# Side-chain swaps in a nanobody against ClpS

The target was the Clp protease adapter ClpS from Nitratidesulfovibrio vulgaris: MSNGPLAPGYDSDILVEDDVRLPRMYRVLLHNDDYTTMEFVVSILVEVFRKTAEQATAIMLAVHRDGVGECGVYTFEVAETKAAIVHARARREGYPLRCSTEEV

The starting binder was a 121-residue nanobody: QVQLQESGGGLVQPGSSLRLSCAASGFTFSEFSMAWVRQAPGKGPEWVSSILKFVPYSWYATSVKGRFSISRDNPSKTLYLQMNSLRPEDSAVYYCARLNLYFGRADIDYRGQGTQVTVSS

This is the structural model for those sequences.
């Protein structure tokens, strides 16, 4: 039987979990400007990024102070979709608000 | 007519506390973010603290952080500045201001007549 363990018939070593890797993740960033209102930025953070009003306000103030800030971390397709939604809503209101993505 | 009326200033010794009040009228107070700005003789205006219309968020100039506390009471249409551990360099006329806030800047569209704070031995 030792011959046979059987390298050819020995299927017990199949490793499958390595094929289901964690997706690459992307942070979504907002950049400040002098024309977009703070109220609009808070509304974006609540509605698009699902923040509470308190969380959204804290993020908005950090971006106001630092120039850029993170809205959340998502898979590529979700991050790109959220950035596109932000741009579409901002341009509808006439704001130059810029949203970018970068790999974590 | 937008009106902002400051009160509570005075002459105090270093280390003392004062509480400034600002009574607002002529607009929907709860729909505006507010600030305190001060101006010492011979100097330009200096921003002190702001509070958002979406309380509880406020922020402070580095020179006053940890010593001053801004608050508001929307039902009474009143803005406050609690000033603790007062120093001679805090001496100024303090103005209540109504804000329009943008992501990268803030505009003051109205301020009151001010209240004098003098900190001196």
């Amino acid at each position: 039987m030792s011959n046979g363990p059987l390298a050819p018939g020995y299927d017990s070593d199949i490793l499958v979990e390595d094929d289901v890797r964690l997706p690459r993740m992307y942070r979504v960033l907002l950049h400040n400007d002098d024309y977009t209102t703070m109220e609009f930025v808070v509304s974006i953070l609540v509605e698009v990024f699902r923040k509470t009003a308190e969380q959204a306000t804290a993020i908005m103030l950090a971006v106001h102070r630092d120039g850029v800030g993170e809205c959340g971390v998502y898979t590529f397709e979700v991050a790109e979709t959220k950035a596109a939604i932000v741009h579409a809503r901002a341009r509808r209101e006439g704001y130059p608000l810029r949203c970018s993505t970068e790999e974590v | 007519q937008v009106q902002l009326q400051e009160s509570g200033g005075g002459l105090v010794q270093p280390g003392s506390s004062l509480r400034l009040s600002c009574a607002a009228s002529g607009f929907t107070f709860s729909e505006f973010s507010m600030a305190w700005v001060r101006q010492a003789p011979g100097k330009g205006p200096e921003w002190v603290s702001s509070i958002l219309k979406f309380v509880p968020y406020s922020w402070y100039a580095t020179s006053v952080k940890g010593r001053f506390s801004i608050s508001r009471d929307n039902p009474s249409k009143t803005l406050y500045l609690q000033m603790n551990s007062l120093r001679p360099e805090d001496s100024a006329v303090y103005y209540c201001a109504r804000l329009n806030l943008y992501f990268g800047r803030a505009d003051i569209d109205y301020r009151g007549q001010g209240t004098q704070v003098t900190v001196s031995s």

The site on ClpS combined a largely polar loop, Asn32 to Thr37, with helical surfaces bearing Met38, Glu39, Val41 and Val42, and Thr57, Met60, Leu61, Val63 and His64. Numbering runs sequentially along each chain and follows no antibody scheme. All structures and binding effects here were model predictions, and experiments might show otherwise.

Each mutant was made from, and compared with, the best design so far, called the parent.

## Tyr102His and Arg105His

Swapping Tyr102 and Arg105 of CDR3 for histidines probably decreased predicted affinity, and the starting design remained the parent. Neither molecule could be placed reliably on ClpS, so there were no contacts to interpret.

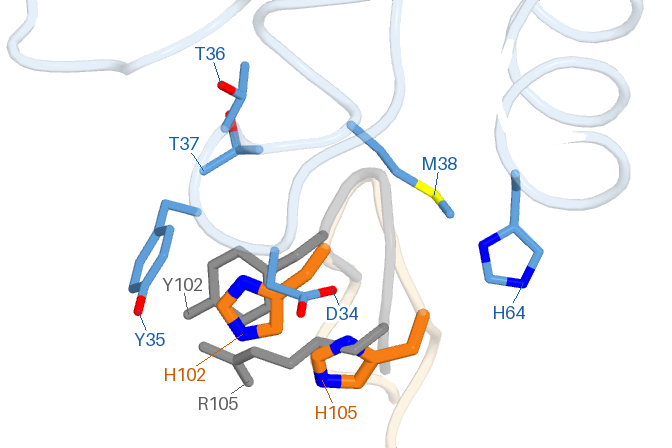
Tyr102His and Arg105His near ClpS Asp34 to Met38 and His64, with old side chains gray, new ones orange and target residues blue. The close-ups each come from a single predicted structure, whose polar contacts are dashed; the discussion ignores those that don't recur across predictions.

## Phe103Ile

Phe103Ile, in CDR3, was predicted to strengthen binding and became the parent. The nanobody now took a defined position, with Ile103 among the target's Asn32, Asp33, Thr36, Met38, Val41 and Val63. Its backbone hydrogen-bonded to ClpS His64 and the Thr36 backbone. An aliphatic side chain may have fitted this partly hydrophobic pocket more easily than a rigid ring.

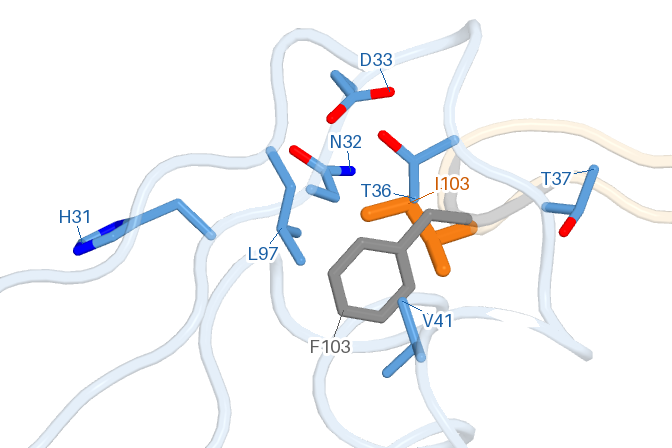
Phe103Ile with ClpS Asn32, Asp33, Thr36 and Val41.

## Tyr57Trp

Predicted affinity was essentially unchanged by Tyr57Trp in CDR2, and the parent stayed. Tyrosine had rested against ClpS Thr57 and Leu61, whereas tryptophan met only Leu61. Elsewhere, a new hydrogen bond to the target's Asn32 may have offset lost packing on Glu39 and Val63.

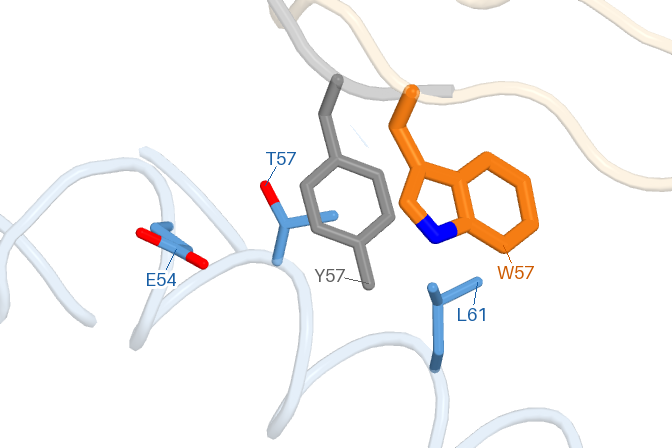
Tyr57Trp beside ClpS Glu54, Thr57 and Leu61.

## Leu101Asn, Tyr102Leu and Ile103Val

With Leu101Asn, Tyr102Leu and Ile103Val, the modelled interface deteriorated sharply, and the mutant was dropped. In the parent, Leu101 had held ClpS Met38 by packing and a backbone hydrogen bond, Tyr102 had lain along the target's Asp34 to Thr37, and Ile103 had occupied the pocket. The mutant had no dependable placement, a loss that could not be assigned to any one swap.

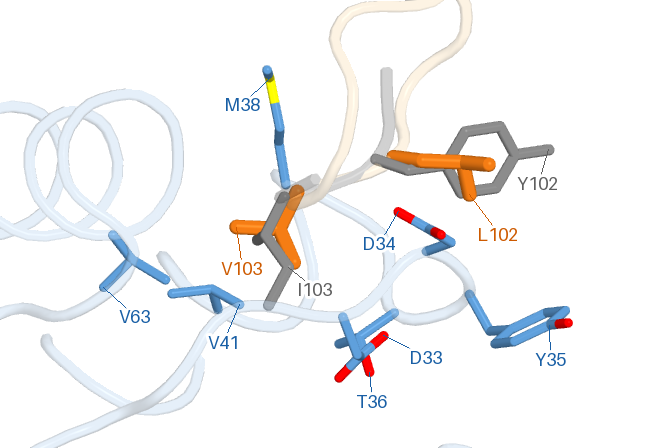
Ile103Val and Tyr102Leu near ClpS Asp33 to Thr36, Met38 and Val41.

## Leu52Gln and Tyr102Asn

The Leu52Gln, Tyr102Asn mutant was expected to be a far weaker binder and was discarded. It too lacked a reliable position. Leu52 had only grazed ClpS Thr57 and Met60, so removing the Tyr102 ring from the target loop seemed the likelier cause, though neither swap was tested alone.

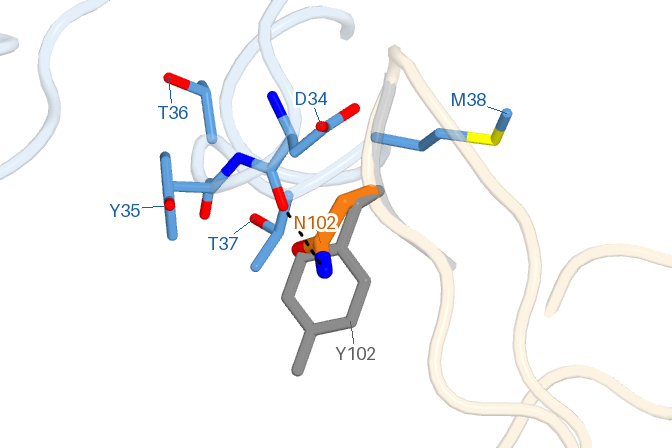
Tyr102Asn against ClpS Asp34 to Met38.

## Lys53Asn and Gly104Arg

Predicted affinity increased with Lys53Asn and Gly104Arg, and both were carried forward. Asn53 gave up the lysine's salt bridge to ClpS Glu39. Arg104 kept the glycine's backbone hydrogen bond to the target's Asp33, adding hydrogen bonds to Asn32, packing along the loop and a salt bridge to Asp34. A positive charge plausibly suited this acidic loop, but the swaps' contributions were not separated.

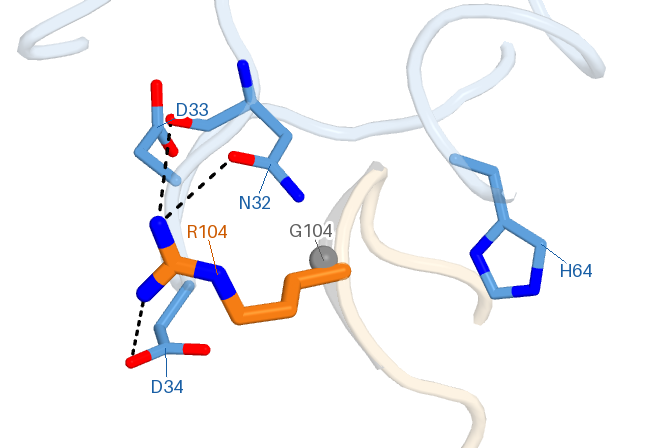
Gly104Arg with ClpS Asn32, Asp33, Asp34 and His64.

## Ser58Ala, Ile103Met and Arg105Phe

Together, Ser58Ala, Ile103Met and Arg105Phe were expected to hurt and were not kept. Met103 reached ClpS Met60 and Leu97 but left Met38. Phe105 replaced a hydrogen bond to the target's Asp34 backbone with simple packing, and neighbouring Arg104 lost its hold on ClpS Asp33. Binder position 58 made no lasting contact either way. A looser grip on the acidic loop may have been the cost.

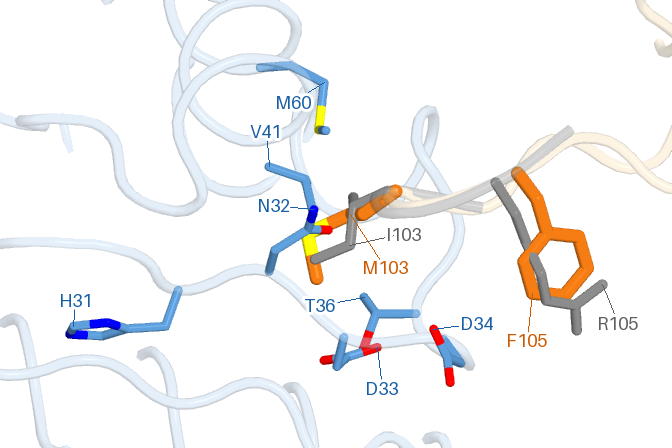
Ile103Met and Arg105Phe near ClpS Asn32 to Asp34, Val41 and Met60.

## Pro56Asn and Ala106Ser

Pro56Asn with Ala106Ser was predicted to weaken binding, so the parent stood. Binder residue 56 had no steady contact before or after, and Ser106 only brushed ClpS His64. Ile103 shifted from the target's Met38 toward Met60 and His64, but the contacts offered no clear explanation.

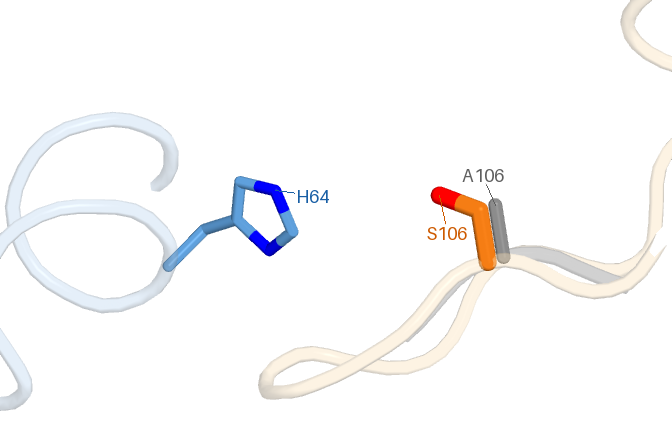
Ala106Ser beside ClpS His64.

## Leu52Phe, Pro56Asn and Arg105Asn

The modelled interface improved with Leu52Phe, Pro56Asn and Arg105Asn, making this mutant the parent. Where leucine had scarcely reached ClpS Met60, Phe52 lay against both Met38 and Met60, and nearby Asn53 gained a hydrogen bond to the target's Glu39. Asn56 made no steady contact, while Asn105 lost the arginine's bond to ClpS Asp34. Aromatic rings pack well against methionine, so Phe52 was a plausible, though unproven, source of the gain.

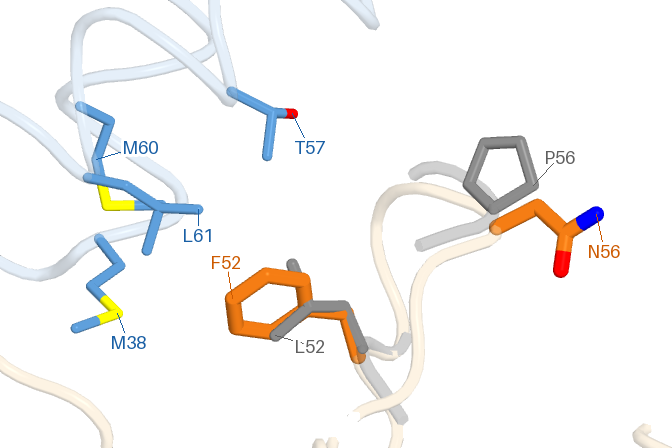
Leu52Phe and Pro56Asn with ClpS Met38, Thr57, Met60 and Leu61.

## Phe54Tyr and Arg104Ser

Phe54Tyr plus Arg104Ser greatly decreased predicted affinity and was rejected. Phe54 had contacted ClpS Met38, Glu39, Val42 and Met60; tyrosine lost the methionines, and Phe52 also slipped off the target's Met38. Ser104 still hydrogen-bonded to the loop, though without a salt bridge. The tyrosine hydroxyl may have been costly to bury in a hydrophobic patch.

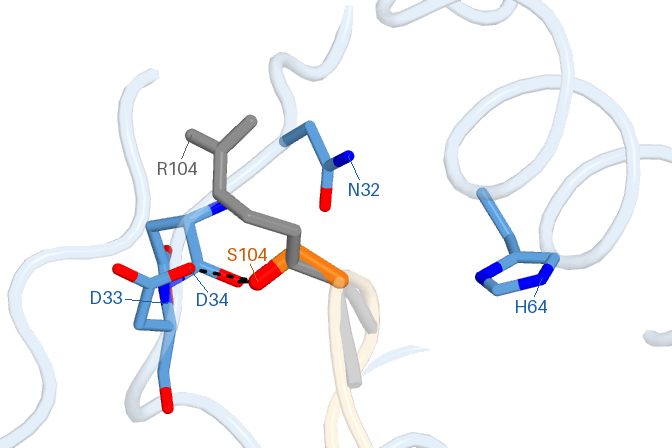
Arg104Ser near ClpS Asn32, Asp33, Asp34 and His64.

## Phe54Tyr and Ile103Tyr

A much weaker binder was also expected from Phe54Tyr with Ile103Tyr, and neither swap was retained. Phe54 had covered the methionine patch and Ile103 the adjoining pocket, but the mutant could not be positioned with confidence. Adding hydroxyls at both places, and bulk at 103, probably spoiled the fit.

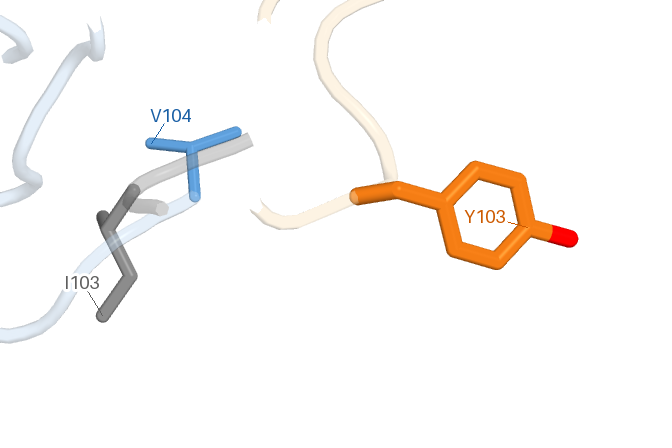
Ile103Tyr with ClpS Val104, the parent superimposed on the mutant's pose.

## Ile103Leu

Ile103Leu made no appreciable difference to predicted binding, so isoleucine stayed. Leucine preserved the backbone hydrogen bonds to ClpS Thr36 and His64 while exchanging Asp33 and Met38 for Met60 and Val63. The pocket apparently accepted either aliphatic shape.

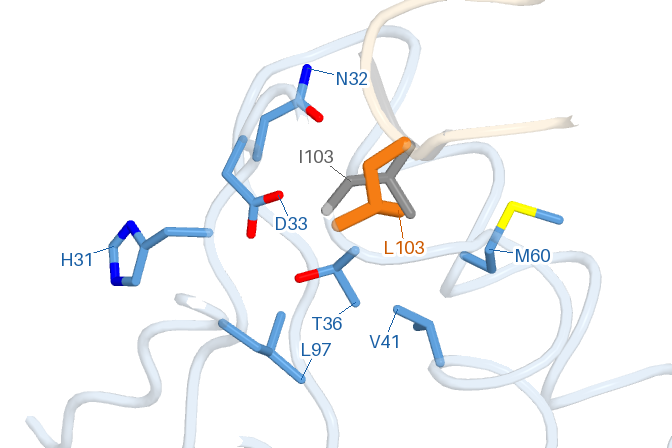
Ile103Leu among ClpS Asn32, Thr36, Val41 and Met60.

## Glu31Asp, Asn100Arg and Ile103Met

The combination of Glu31Asp, Asn100Arg and Ile103Met left predicted affinity about level, and the parent was retained. Asp31 in CDR1 lost a marginal contact with ClpS Glu39, and binder residue 100 had no steady partner in either form. Met103 kept the backbone bonds and extended to the target's Met60, Val63 and His64, suggesting that methionine was tolerated too.

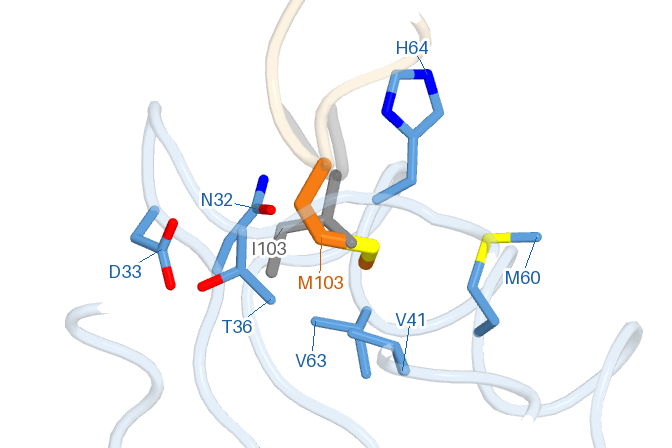
Ile103Met with ClpS Thr36, Val41, Met60, Val63 and His64.

## Ile103Met and Arg104Gly

Pairing Ile103Met with Arg104Gly was expected neither to help nor to hurt, and was not adopted. Met103 sat as in the previous mutant. Gly104 lost the salt bridge to ClpS Asp34 but retained the backbone bond to Asp33. The arginine side chain therefore looked dispensable here, despite its extensive contacts.

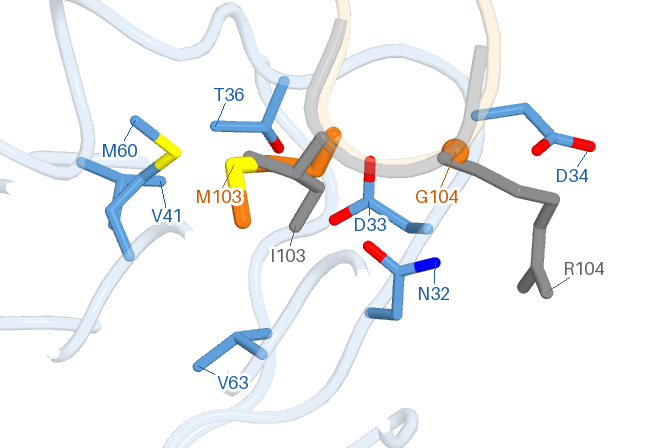
Ile103Met and Arg104Gly near ClpS Asn32 to Asp34, Val41 and Met60.

## Phe54Tyr and Tyr57Leu

Phe54Tyr and Tyr57Leu were predicted to weaken binding severely and were set aside. Tyr54 touched only ClpS Glu39, Phe52 came off the target's Met38 and Met60, and residue 57 moved from ClpS Leu61 to Thr57. Every mutant containing Tyr54 had now fared far worse than its parent, implicating the hydroxyl, although that swap never appeared alone.

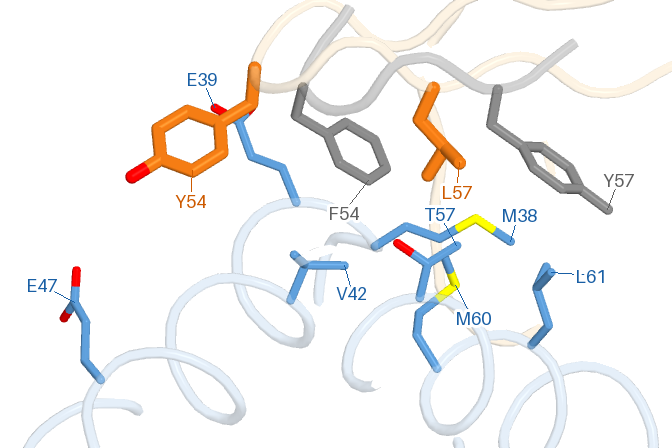
Phe54Tyr and Tyr57Leu with ClpS Met38, Glu39, Val42, Thr57, Met60 and Leu61.

## Val55Phe

Val55Phe in CDR2 decreased predicted affinity, and valine was kept. The ring added ClpS Ala53 and Glu54 to the existing Thr57 contact, but the binder's Asn53 lost its hydrogen bond to target Glu39. Neutral mutants had lost that bond too, so the contacts did not settle the cause; the extra bulk may have strained CDR2.

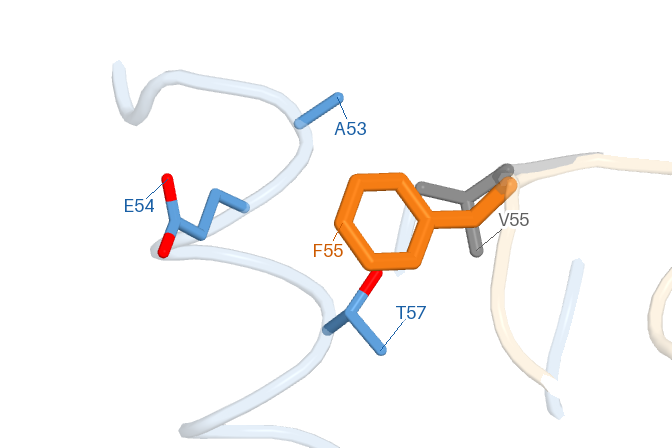
Val55Phe beside ClpS Ala53, Glu54 and Thr57.

## Ile103Phe, Arg104Gly and Ala106Ser

The mutant carrying Ile103Phe, Arg104Gly and Ala106Ser was expected to be a weaker binder and went no further. Phe103 kept its backbone bonds and reached ClpS Leu30 and Leu97, but left Asp33 and Met38. Gly104 gave up the salt bridge, and Ser106 made no stable contact. Since glycine had been tolerated, suspicion fell on the ring, though Ser106 had also featured in an earlier loss.

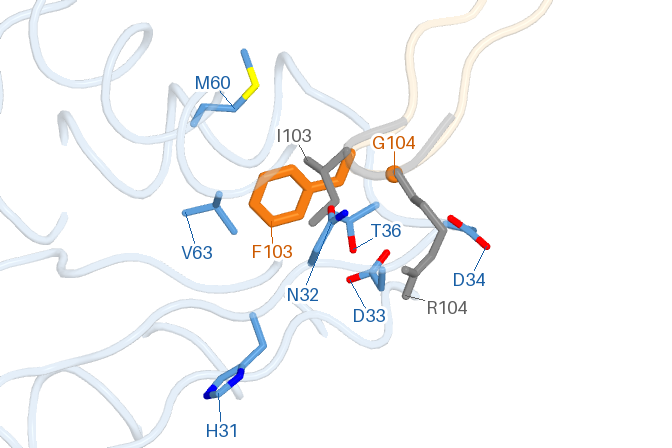
Ile103Phe and Arg104Gly near ClpS His31 to Asp34, Met60 and Val63.

## Tyr102Phe, Ile103Met and Arg104Gly

The modelled interface deteriorated with Tyr102Phe, Ile103Met and Arg104Gly, leaving the parent in place. The latter two swaps had been neutral together and made the same contacts here, which pointed to Tyr102Phe. Phenylalanine still lay on ClpS Tyr35 and Thr37 but lost Asp34 and Thr36. The hydroxyl presumably helped seat the ring along this polar loop.

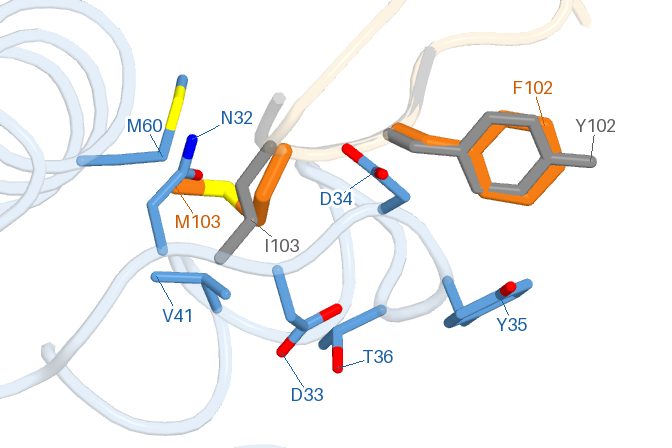
Ile103Met and Tyr102Phe with ClpS Asn32 to Thr36, Val41 and Met60.

## Leu52Phe, Lys53Asn, Pro56Asn, Phe103Ile, Gly104Arg and Arg105Asn together

The best design carried these six swaps. It was expected to be a far stronger binder than the start, and its interface was modelled with moderate confidence.

Its sequence was: QVQLQESGGGLVQPGSSLRLSCAASGFTFSEFSMAWVRQAPGKGPEWVSSIFNFVNYSWYATSVKGRFSISRDNPSKTLYLQMNSLRPEDSAVYYCARLNLYIRNADIDYRGQGTQVTVSS

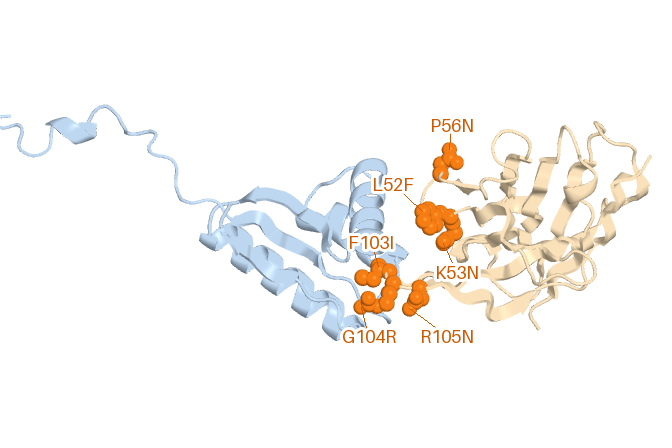
The whole final complex, with ClpS pale blue, the nanobody pale orange and side chains that differ from the start as orange spheres.

## What ClpS wanted from a binder

The predictions favored a CDR3 whose backbone, at 101, 103 and 104, hydrogen-bonded along the target's Asn32 to Met38. The preferred side chains were tyrosine at 102 against the polar loop and isoleucine, leucine or methionine at 103 in the pocket, with Leu101 resting on ClpS Met38. Arg104 paired with the target's Asp34, but glycine served about as well alongside Met103.

In CDR2, they favored phenylalanines at 52 and 54 over ClpS Met38 and Met60, with Asn53 near the target's Glu39, a compact valine at 55, and tyrosine or tryptophan at 57 against ClpS Leu61.

They argued against phenylalanine at 55, aromatic rings at 103, replacing Tyr102, and tyrosine at 54, though much of that evidence came from combined swaps. The same hydroxyl that appeared useful on the polar loop appeared costly over the methionines.